Side-chain replacements in a minibinder against the copper chaperone PCu(A)C

This site on PCu(A)C, a copper chaperone from Amycolatopsis, posed a problem of mixed chemistry. Its strands and loops set nonpolar side chains among threonines, glycines and charged residues, and a binder covering such a surface has to compensate for the water it strips from polar groups. The binder here was a helical protein of 91 residues. All structures and binding outcomes came from computed models of the complex, and none was measured.

The target sequence: MRVRRTVLMLAAFLVPVAGCGPSRGDGNAGTLGTSAEIGEVKLRNVYVERPDDGAHRPGDSARVAFTVVSSENADDRLTAVTTGHAREVRINWDQHCDGTAEPVTALPLRNGGVPGPADRAVTGHLPYHLTLVGFTREVLAGTTVPLTFTFARAGTVTVDAMVQPRDPSDAPGAYACGATPL

The starting binder: MKEENEKLEEIVYKIVEKNFEKALKEAKEEYEKYGYKVPLDTFVMWYVQKYVKDEIFKKVAKEFPDGYNEELLYHVIYEVSKEFLEKYKKQ

Here is the predicted structure of the unmutated complex.
């Protein structure tokens, strides 16, 4: 019988490279605040869209960019995202690569990531994002919004998404997923 | 597949290596100038990745004209940028 409940074994084995890993799904990435791991799922670079004049106001909506990957043999689904800072969080997916992302009830993770054609890779934009609908409070650029992600298999994790500050490179971006240029 | 990942890592590493010190200096100056509330490391990771993104995507598109895994590329950019940040914090 294993008396040692030793998450320590994994941490000790990886000490030369990783140190204290956040991989247990406790919702706190610990490394960089906007990234997290839970089970086989990795969330990276969770950022709230820059507000035009330094703040999102109550009632405003904003996009959230993020990257999600998983192990190829660990299919999962993102089923919900929640926050106390907005009335609703929508998961959007341009599933058909037609330039229009639609709200979905779940975002699948298959074969290591969200399904989608690689031929859109030249855009630098992923075919999925969140929308925070109706901020319940003022949210300043350069602060954080806690976002709680729920995965059907891996579980629930919370990341502190950074609200993007002033970005001197806010020039219009390239195409996203076969979309007409903005 | 494994060969693609290795090539992506090489491209990203070289471009981040080339740009990291300048991007870090600019990130610290911007951070101090505007007094942002997020932790400095969180801001630096955001700034550095944005700084190198266009050059990396341009180079990868040339090297992989038949396509590549974009989620993997974003993940590699994150990991390499984090590696350089950790190295410079120890200097």
């Amino acid at each position: 019988m294993r008396v040692r409940r030793t998450v320590l074994m994994l941490a000790a084995f990886l000490v030369p490279v990783a140190g204290c890993g956040p991989s247990r799904g406790d919702g706190n990435a610990g490394t960089l605040g906007t990234s997290a791991e839970i089970g086989e799922v990795k969330l990276r670079n969770v950022y709230v869209e820059r507000p035009d004049d330094g703040a999102h106001r109550p009632g405003d909506s904003a996009r959230v960019a993020f990257t999600v990957v998983s192990s190829e043999n660990a299919d999962d689904r993102l089923t919900a995202v929640t926050t106390g800072h907005a009335r609703e969080v929508r998961i959007n997916w341009d599933q058909h690569c037609d330039g229009t992302a639609e709200p979905v009830t779940a975002l699948p993770l298959r074969n290591g990531g969200v399904p989608g054609p690689a031929d859109r890779a030249v855009t630098g934009h992923l075919p999925y994002h969140l929308t925070l609908v109706g901020f319940t409070r003022e949210v300043l650029a350069g602060t954080t919004v806690p976002l709680t992600f729920t995965f059907a298999r891996a579980g629930t994790v919370t990341v502190d998404a950074m609200v993007q500050p002033r970005d001197p490179s806010d020039a219009p971006g390239a195409y996203a997923c076969g979309a007409t240029p903005l | 597949m494994k060969e693609e990942n290795e090539k992506l890592e090489e491209i990203v590493y070289k471009i981040v290596e080339k740009n990291f010190e300048k991007a870090l200096k600019e990130a610290k100056e911007e951070y101090e100038k505007y007094g942002y509330k997020v932790p400095l490391d969180t801001f630096v990771m955001w700034y550095v990745q944005k700084y190198v993104k266009d050059e990396i995507f341009k180079k990868v598109a040339k090297e992989f004209p038949d396509g590549y895994n974009e989620e993997l590329l974003y993940h590699v950019i994150y990991e390499v940028s984090k590696e350089f940040l950790e190295k410079y914090k120890k200097q």

Each variant was compared with its parent, the best design up to that point.

Under W46L+Y78N, predicted binding to the target was far worse. In the parent, Trp46 on the binder's second helix lay against target Tyr47, Met162, Gln164 and Pro165, while Tyr78 on its third helix rested on target Ser35 and Arg44. The variant could not be placed reliably on the target. Losing aromatic surface from both helices was a plausible cause, but the pair did not reveal what each replacement cost.

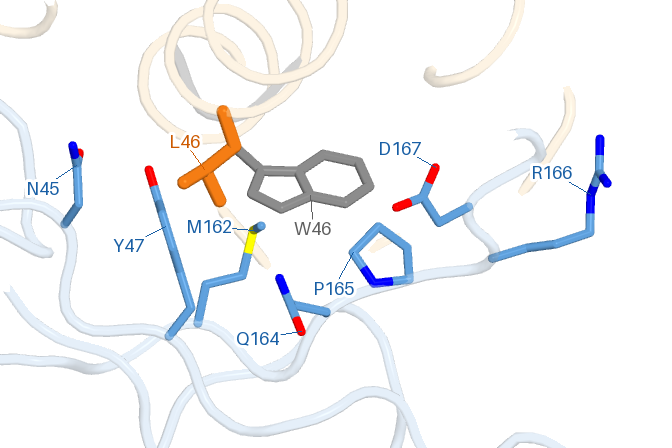
W46L, laid onto the parent's pose, near target Tyr47, Met162, Gln164 and Pro165, with the old side chain gray, the new one orange and target residues blue. Here and below, any dashes link polar atoms that lie close in one sampled model; the text goes by what most predictions agree on, which may be fewer bonds.

Once W46V was made, the modelled interaction was severely undermined. Again no dependable bound arrangement emerged, this time with binder Tyr78 intact, so replacing the tryptophan was enough. Valine is nonpolar but short, and probably could not span the surface from target Tyr47 to Pro165 as the indole ring had. The starting design remained the parent.

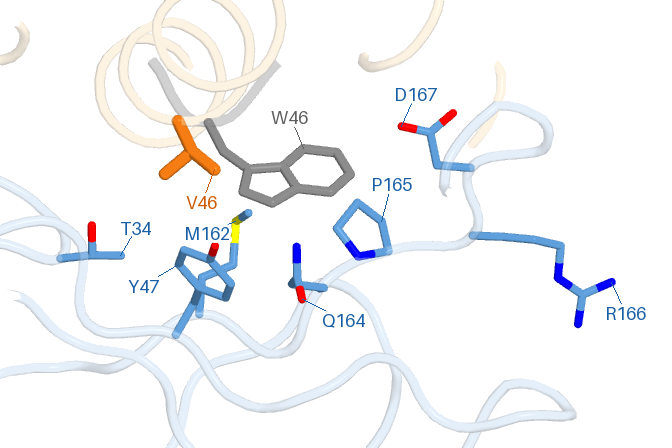
W46V with target Tyr47, Met162, Gln164 and Pro165.

The prediction for E71V was a gain in binding. Glu71, on the binder's third helix, had hydrogen-bonded to the backbone of target Val114 and leaned on Leu126. The binder shifted, and the valine settled against target Thr67 and Tyr128, although binder Tyr74 lost its hydrogen bond to the backbone of target Gly124. A small nonpolar group probably suited this spot better than a carboxylate, which is costly to take out of water. This variant became the parent.

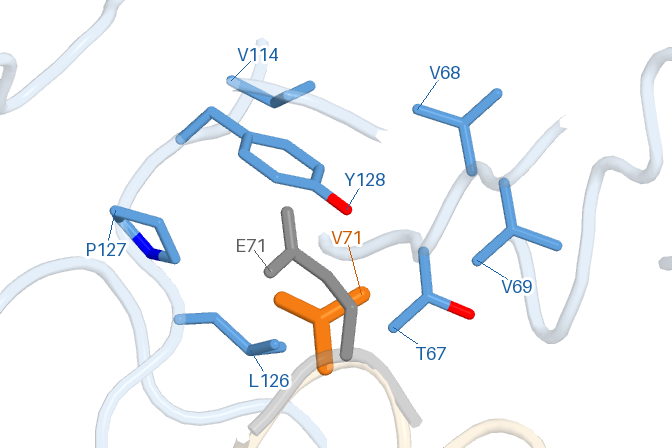
E71V with target Thr67, Val114, Leu126 and Tyr128.

For the T42N+E70V variant, expected binding was on par with the parent's. On the binder's second helix, Thr42 had touched target Met162 and hydrogen-bonded to the backbone of Leu32, whereas asparagine, in a shifted pose, lay against target Gly33. On the third helix, Val70 kept the glutamate's packing against target Gly124 but gave up its hydrogen bonds to the backbone of Gly124 and His125. The replacements could have been individually neutral or could have offset each other, and the pair was not kept.

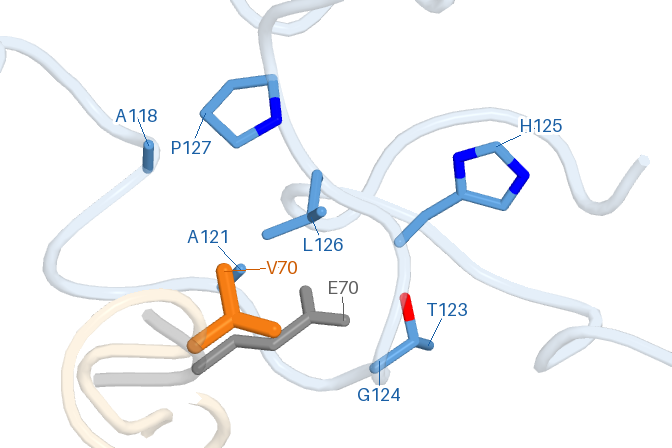
E70V with target Ala121, Gly124 and His125.

Under V38Q+Y68Q, computed binding was far worse. Val38, in a binder loop, had made a backbone-to-backbone hydrogen bond with target Gly142 and nestled among Gly142, Thr143, Thr144 and Met162. Binder Tyr68, in another loop, had only grazed target Arg120. The variant had no reliable pose to inspect. The old contacts made the longer, polar glutamine at position 38 the likelier cause, though neither replacement was tested alone.

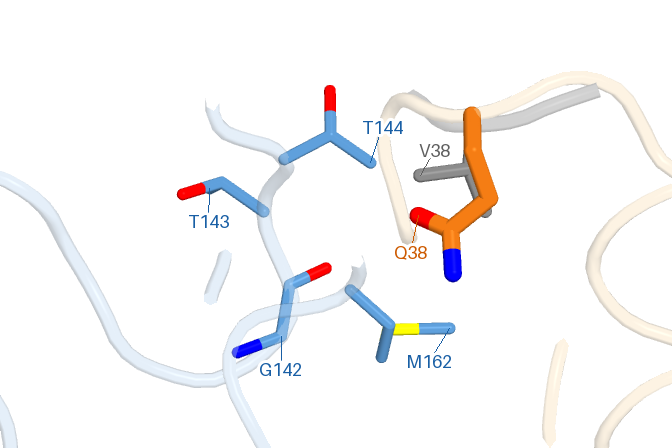
V38Q with target Gly142, Thr143, Thr144 and Met162.

Once Y13R+E70K was introduced, the predicted interaction stayed about as it was in the parent. Position 13, on the binder's first helix, made no lasting target contact with either side chain. Binder Lys70 hydrogen-bonded to the backbone of target Gly124 and lay along Gly124, His125 and Leu126, while the pose moved and binder Met45 left target Leu32. Tolerance of this charge reversal suggested that position 70 did not need a negative charge. The parent was retained.

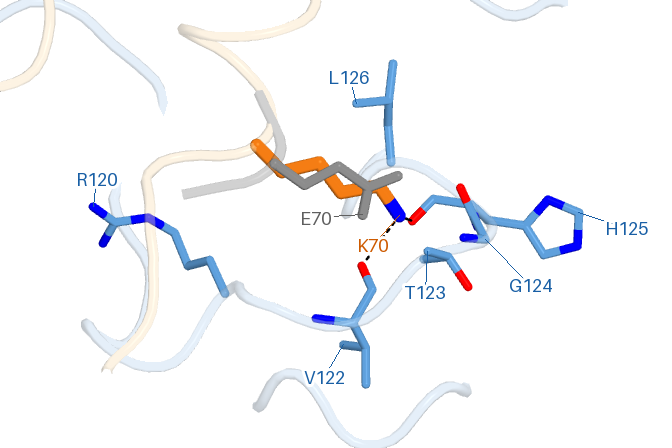
E70K with target Gly124, His125 and Leu126.

The computed result for E70V alone was a gain in binding. Valine exchanged the glutamate's hydrogen bonds for packing against target Ala121 and Gly124, and the repositioned binder engaged more of that loop. Binder Tyr68 and Asn69 formed backbone-to-backbone hydrogen bonds with target Ala121 and Asp119, respectively, and binder Glu4 made a salt bridge with target Arg120. The compact side chain may have let the backbones approach each other. Since T42N+E70V had been neutral on the same parent, T42N had apparently cancelled this benefit. E70V was carried forward alongside E71V.

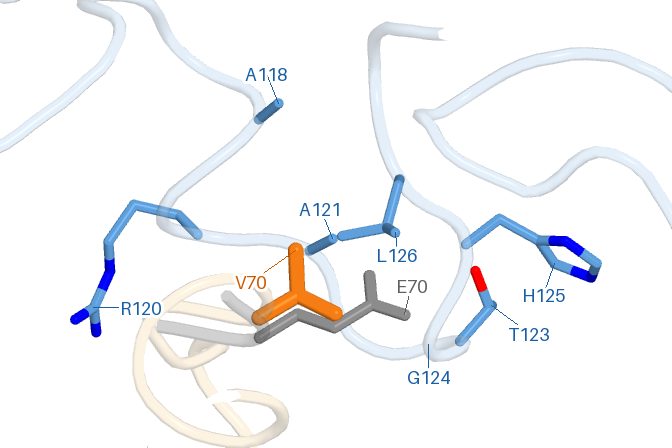
E70V with target Arg120, Ala121, Gly124 and His125.

For the Y74N variant, binding was expected to be weaker than the parent's. Tyr74, on the binder's third helix, had covered target Thr67, Gly124 and Leu126, and in this parent it again hydrogen-bonded to the Gly124 backbone. Asparagine only brushed target Asn45, Thr67 and Leu126. As the pose changed, binder Gly67 and Asn69 also lost their hydrogen bonds to target Arg120 and Asp119. In this parent, the ring seemed to help hold the binder against the target loop, and it was retained.

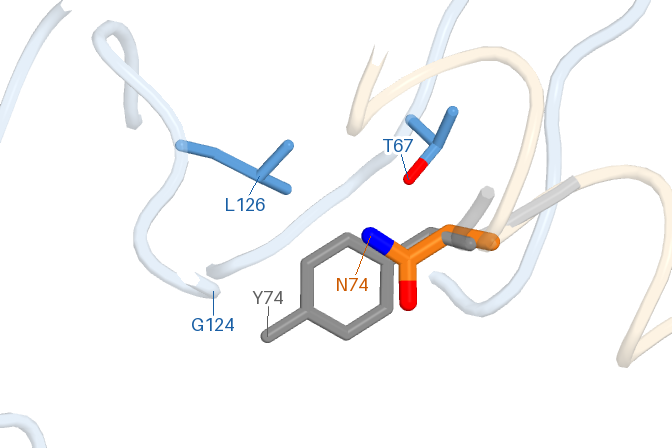
Y74N with target Thr67, Gly124 and Leu126.

Under W46I, modelled binding was far worse. The tryptophan had reached target Tyr47, Met162 and Pro165, but isoleucine reached only Met162. Binder Phe43 picked up a contact with that methionine while binder Thr42 lost its own. Binder Val38 also came away from target Thr143, and binder Gly67 lost its hydrogen bond to target Arg120. Together with the earlier replacements here, this suggested that hydrophobicity was insufficient and that the breadth of the indole mattered.

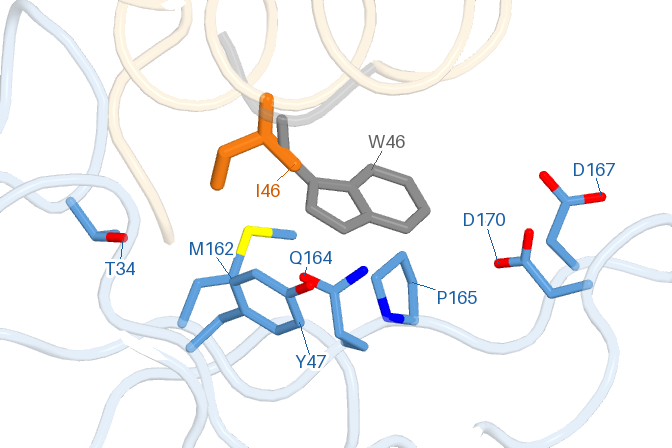
W46I with target Tyr47, Met162 and Pro165.

Once V71A+K82H was made, the predicted interaction was strengthened. Binder Val71 had rested on target Thr67 and Tyr128, whereas alanine only skimmed those residues and Val68, Val69 and Leu126. Farther along the third helix, Lys82 had no persistent contact in the parent, and histidine lay against target Leu32. In the adjusted pose, binder Val70 reached target Leu126 and binder His75 hydrogen-bonded to target Arg44, although the backbone bond between binder Asn69 and target Asp119 was lost. Less bulk at 71 may have let the helix reseat, or the histidine's contact may have mattered more. The effects were not separated, and both replacements passed into the new parent.

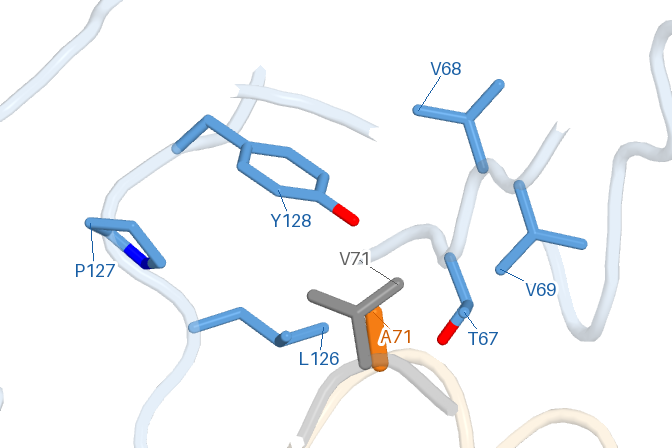
V71A with target Thr67, Val68, Val69, Leu126 and Tyr128.

The binding prediction for K22E+Y74N was essentially no change. Position 22, on the binder's first helix, had no stable target contact before or after. Binder Asn74 gave up the tyrosine's contacts with target Gly124 and Leu126, but in a shifted pose it both touched and hydrogen-bonded to Thr67. Binder Tyr68 slipped off target Ala121. The new hydrogen bond may explain why Y74N was tolerated here after being harmful earlier, although both the parent and the accompanying replacement differed. The pair was not kept.

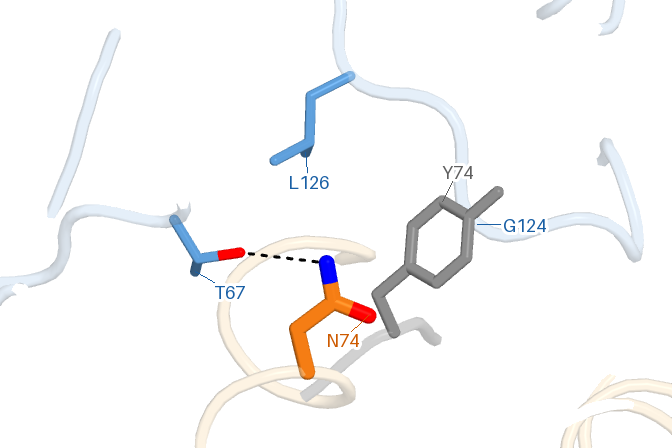
Y74N with target Thr67, Gly124 and Leu126.

For the E30W variant, expected binding was level with the parent's. Glu30, on the binder's first helix, had formed a salt bridge with target Arg166 in the starting design but scarcely reached it in this parent. Tryptophan lay against target Pro168, and with a change of pose binder Trp46 gained a hydrogen bond to target Gln164. The contacts did not explain why these additions brought no benefit.

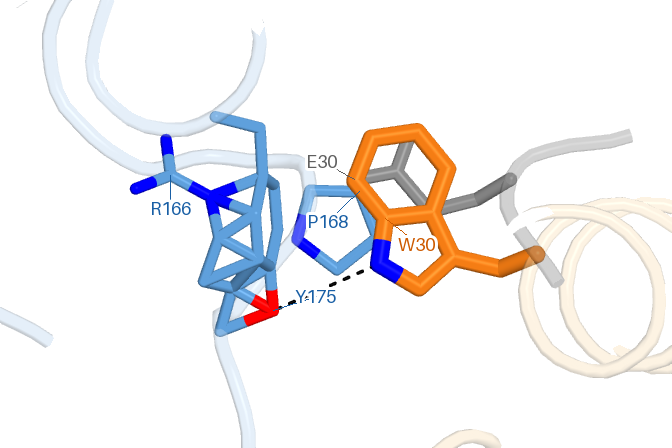
E30W with target Arg166, Pro168 and Tyr175.

Under E30F, predicted binding was essentially unaffected. Phenylalanine likewise exchanged the glancing contact with target Arg166 for packing against Pro168. The pose shifted, binder Trp46 again bonded to target Gln164, and binder Tyr68 left target Ala121. Aromatic rings often sit well on proline, but neither ring at position 30 offered a net advantage, so the glutamate stayed.

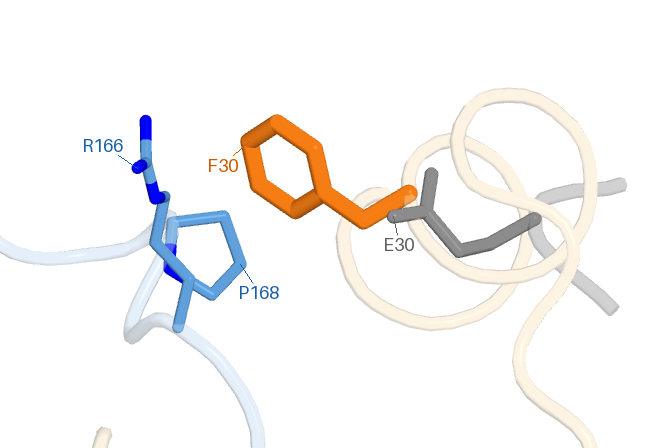
E30F with target Arg166 and Pro168.

Once K37T was made, the modelled interaction was preserved at about the parent's level. Lys37, in a binder loop, had touched target Thr143 and formed a backbone-to-backbone hydrogen bond with Gly142. Threonine kept that bond in a shifted pose but lost the Thr143 contact, and binder Tyr68 lost its contact with target Ala121. Position 37 probably contributed mainly through its backbone, which either residue could supply. The lysine was retained.

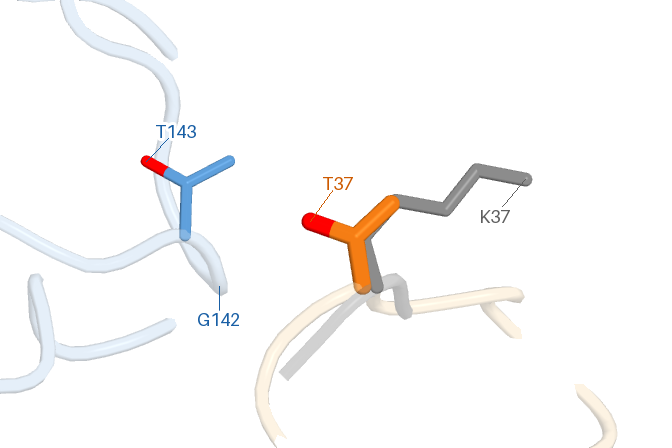
K37T with target Gly142 and Thr143.

The computed result for Y36L was no appreciable change in binding. Tyr36, in the same binder loop, had rested on target Pro165, whereas leucine found no consistent partner. The contact between binder Tyr68 and target Ala121 also disappeared. Binder Phe43 and Trp46 already lay against that proline, which may have made the tyrosine dispensable. The parent stayed as it was.

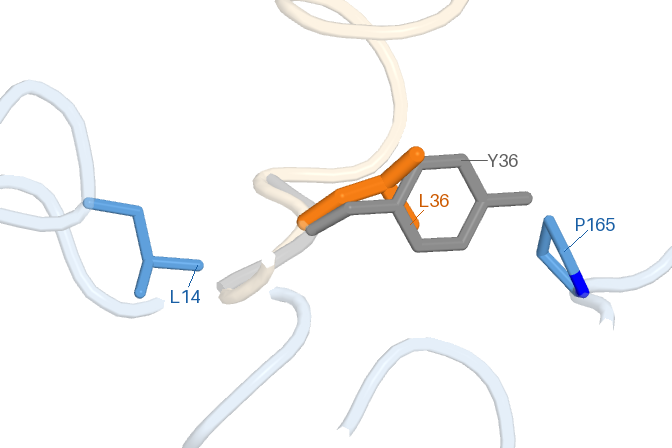
Y36L, with the old binder laid onto the new pose, near target Leu14 and Pro165.

For the F64H variant, binding was expected to be much like the parent's. Phe64, in the loop before the binder's third helix, had only a faint contact with target Arg120, and histidine had none that persisted. The pose moved, taking binder Tyr68 and Val70 off target Ala121 at no evident cost. Position 64 appeared to be peripheral, and the replacement was not carried forward.

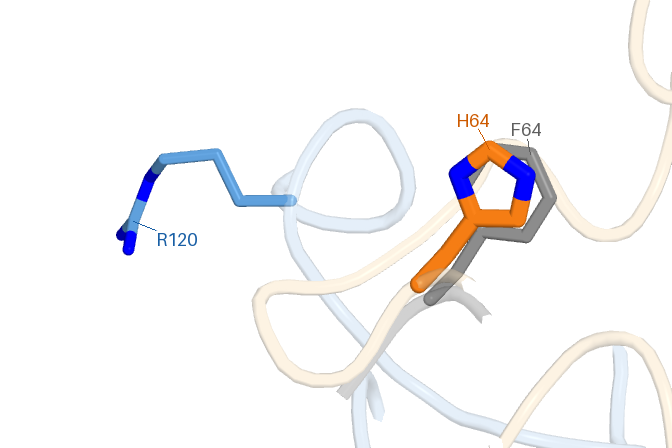
F64H with target Arg120.

The best design overall was the one produced by V71A+K82H, which differed from the start by E70V+E71A+K82H. Its predicted binding was far better than the starting design's, and its interface was modelled with confidence.

The final binder: MKEENEKLEEIVYKIVEKNFEKALKEAKEEYEKYGYKVPLDTFVMWYVQKYVKDEIFKKVAKEFPDGYNVALLYHVIYEVSHEFLEKYKKQ

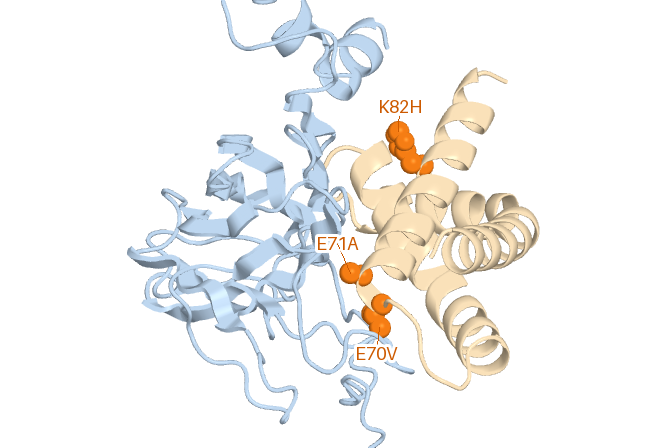
The whole final complex, with the target pale blue, the binder pale orange and the side chains of E70V+E71A+K82H as orange spheres.

The predictions favored a binder anchored by tryptophan at position 46, spread across target Tyr47, Met162 and Pro165, with binder Thr42 and Phe43 packed alongside. They also favored keeping the loop in which binder residues 37 and 38 hydrogen-bonded through their backbones to target Gly142, probably with a compact nonpolar side chain such as valine at 38.

On the binder's third helix, the preference was for small nonpolar residues over glutamate: valine at 70 against the target loop around Gly124, and valine or alanine at 71, with alanine doing best in combination with His82 against target Leu32. Tyrosine was the safer choice at 74, since asparagine was tolerated in only one setting. Binder His75, Tyr78 and Glu79 met target Arg44 through hydrogen bonding, packing and a salt bridge, although none was tested alone.

The models argued most strongly against smaller aliphatic residues at 46 and, on the less direct evidence of paired replacements, against polar amides at 38 and 42. The replacements tried at binder positions 30, 36, 37 and 64 made little difference to predicted binding, even when they added a contact.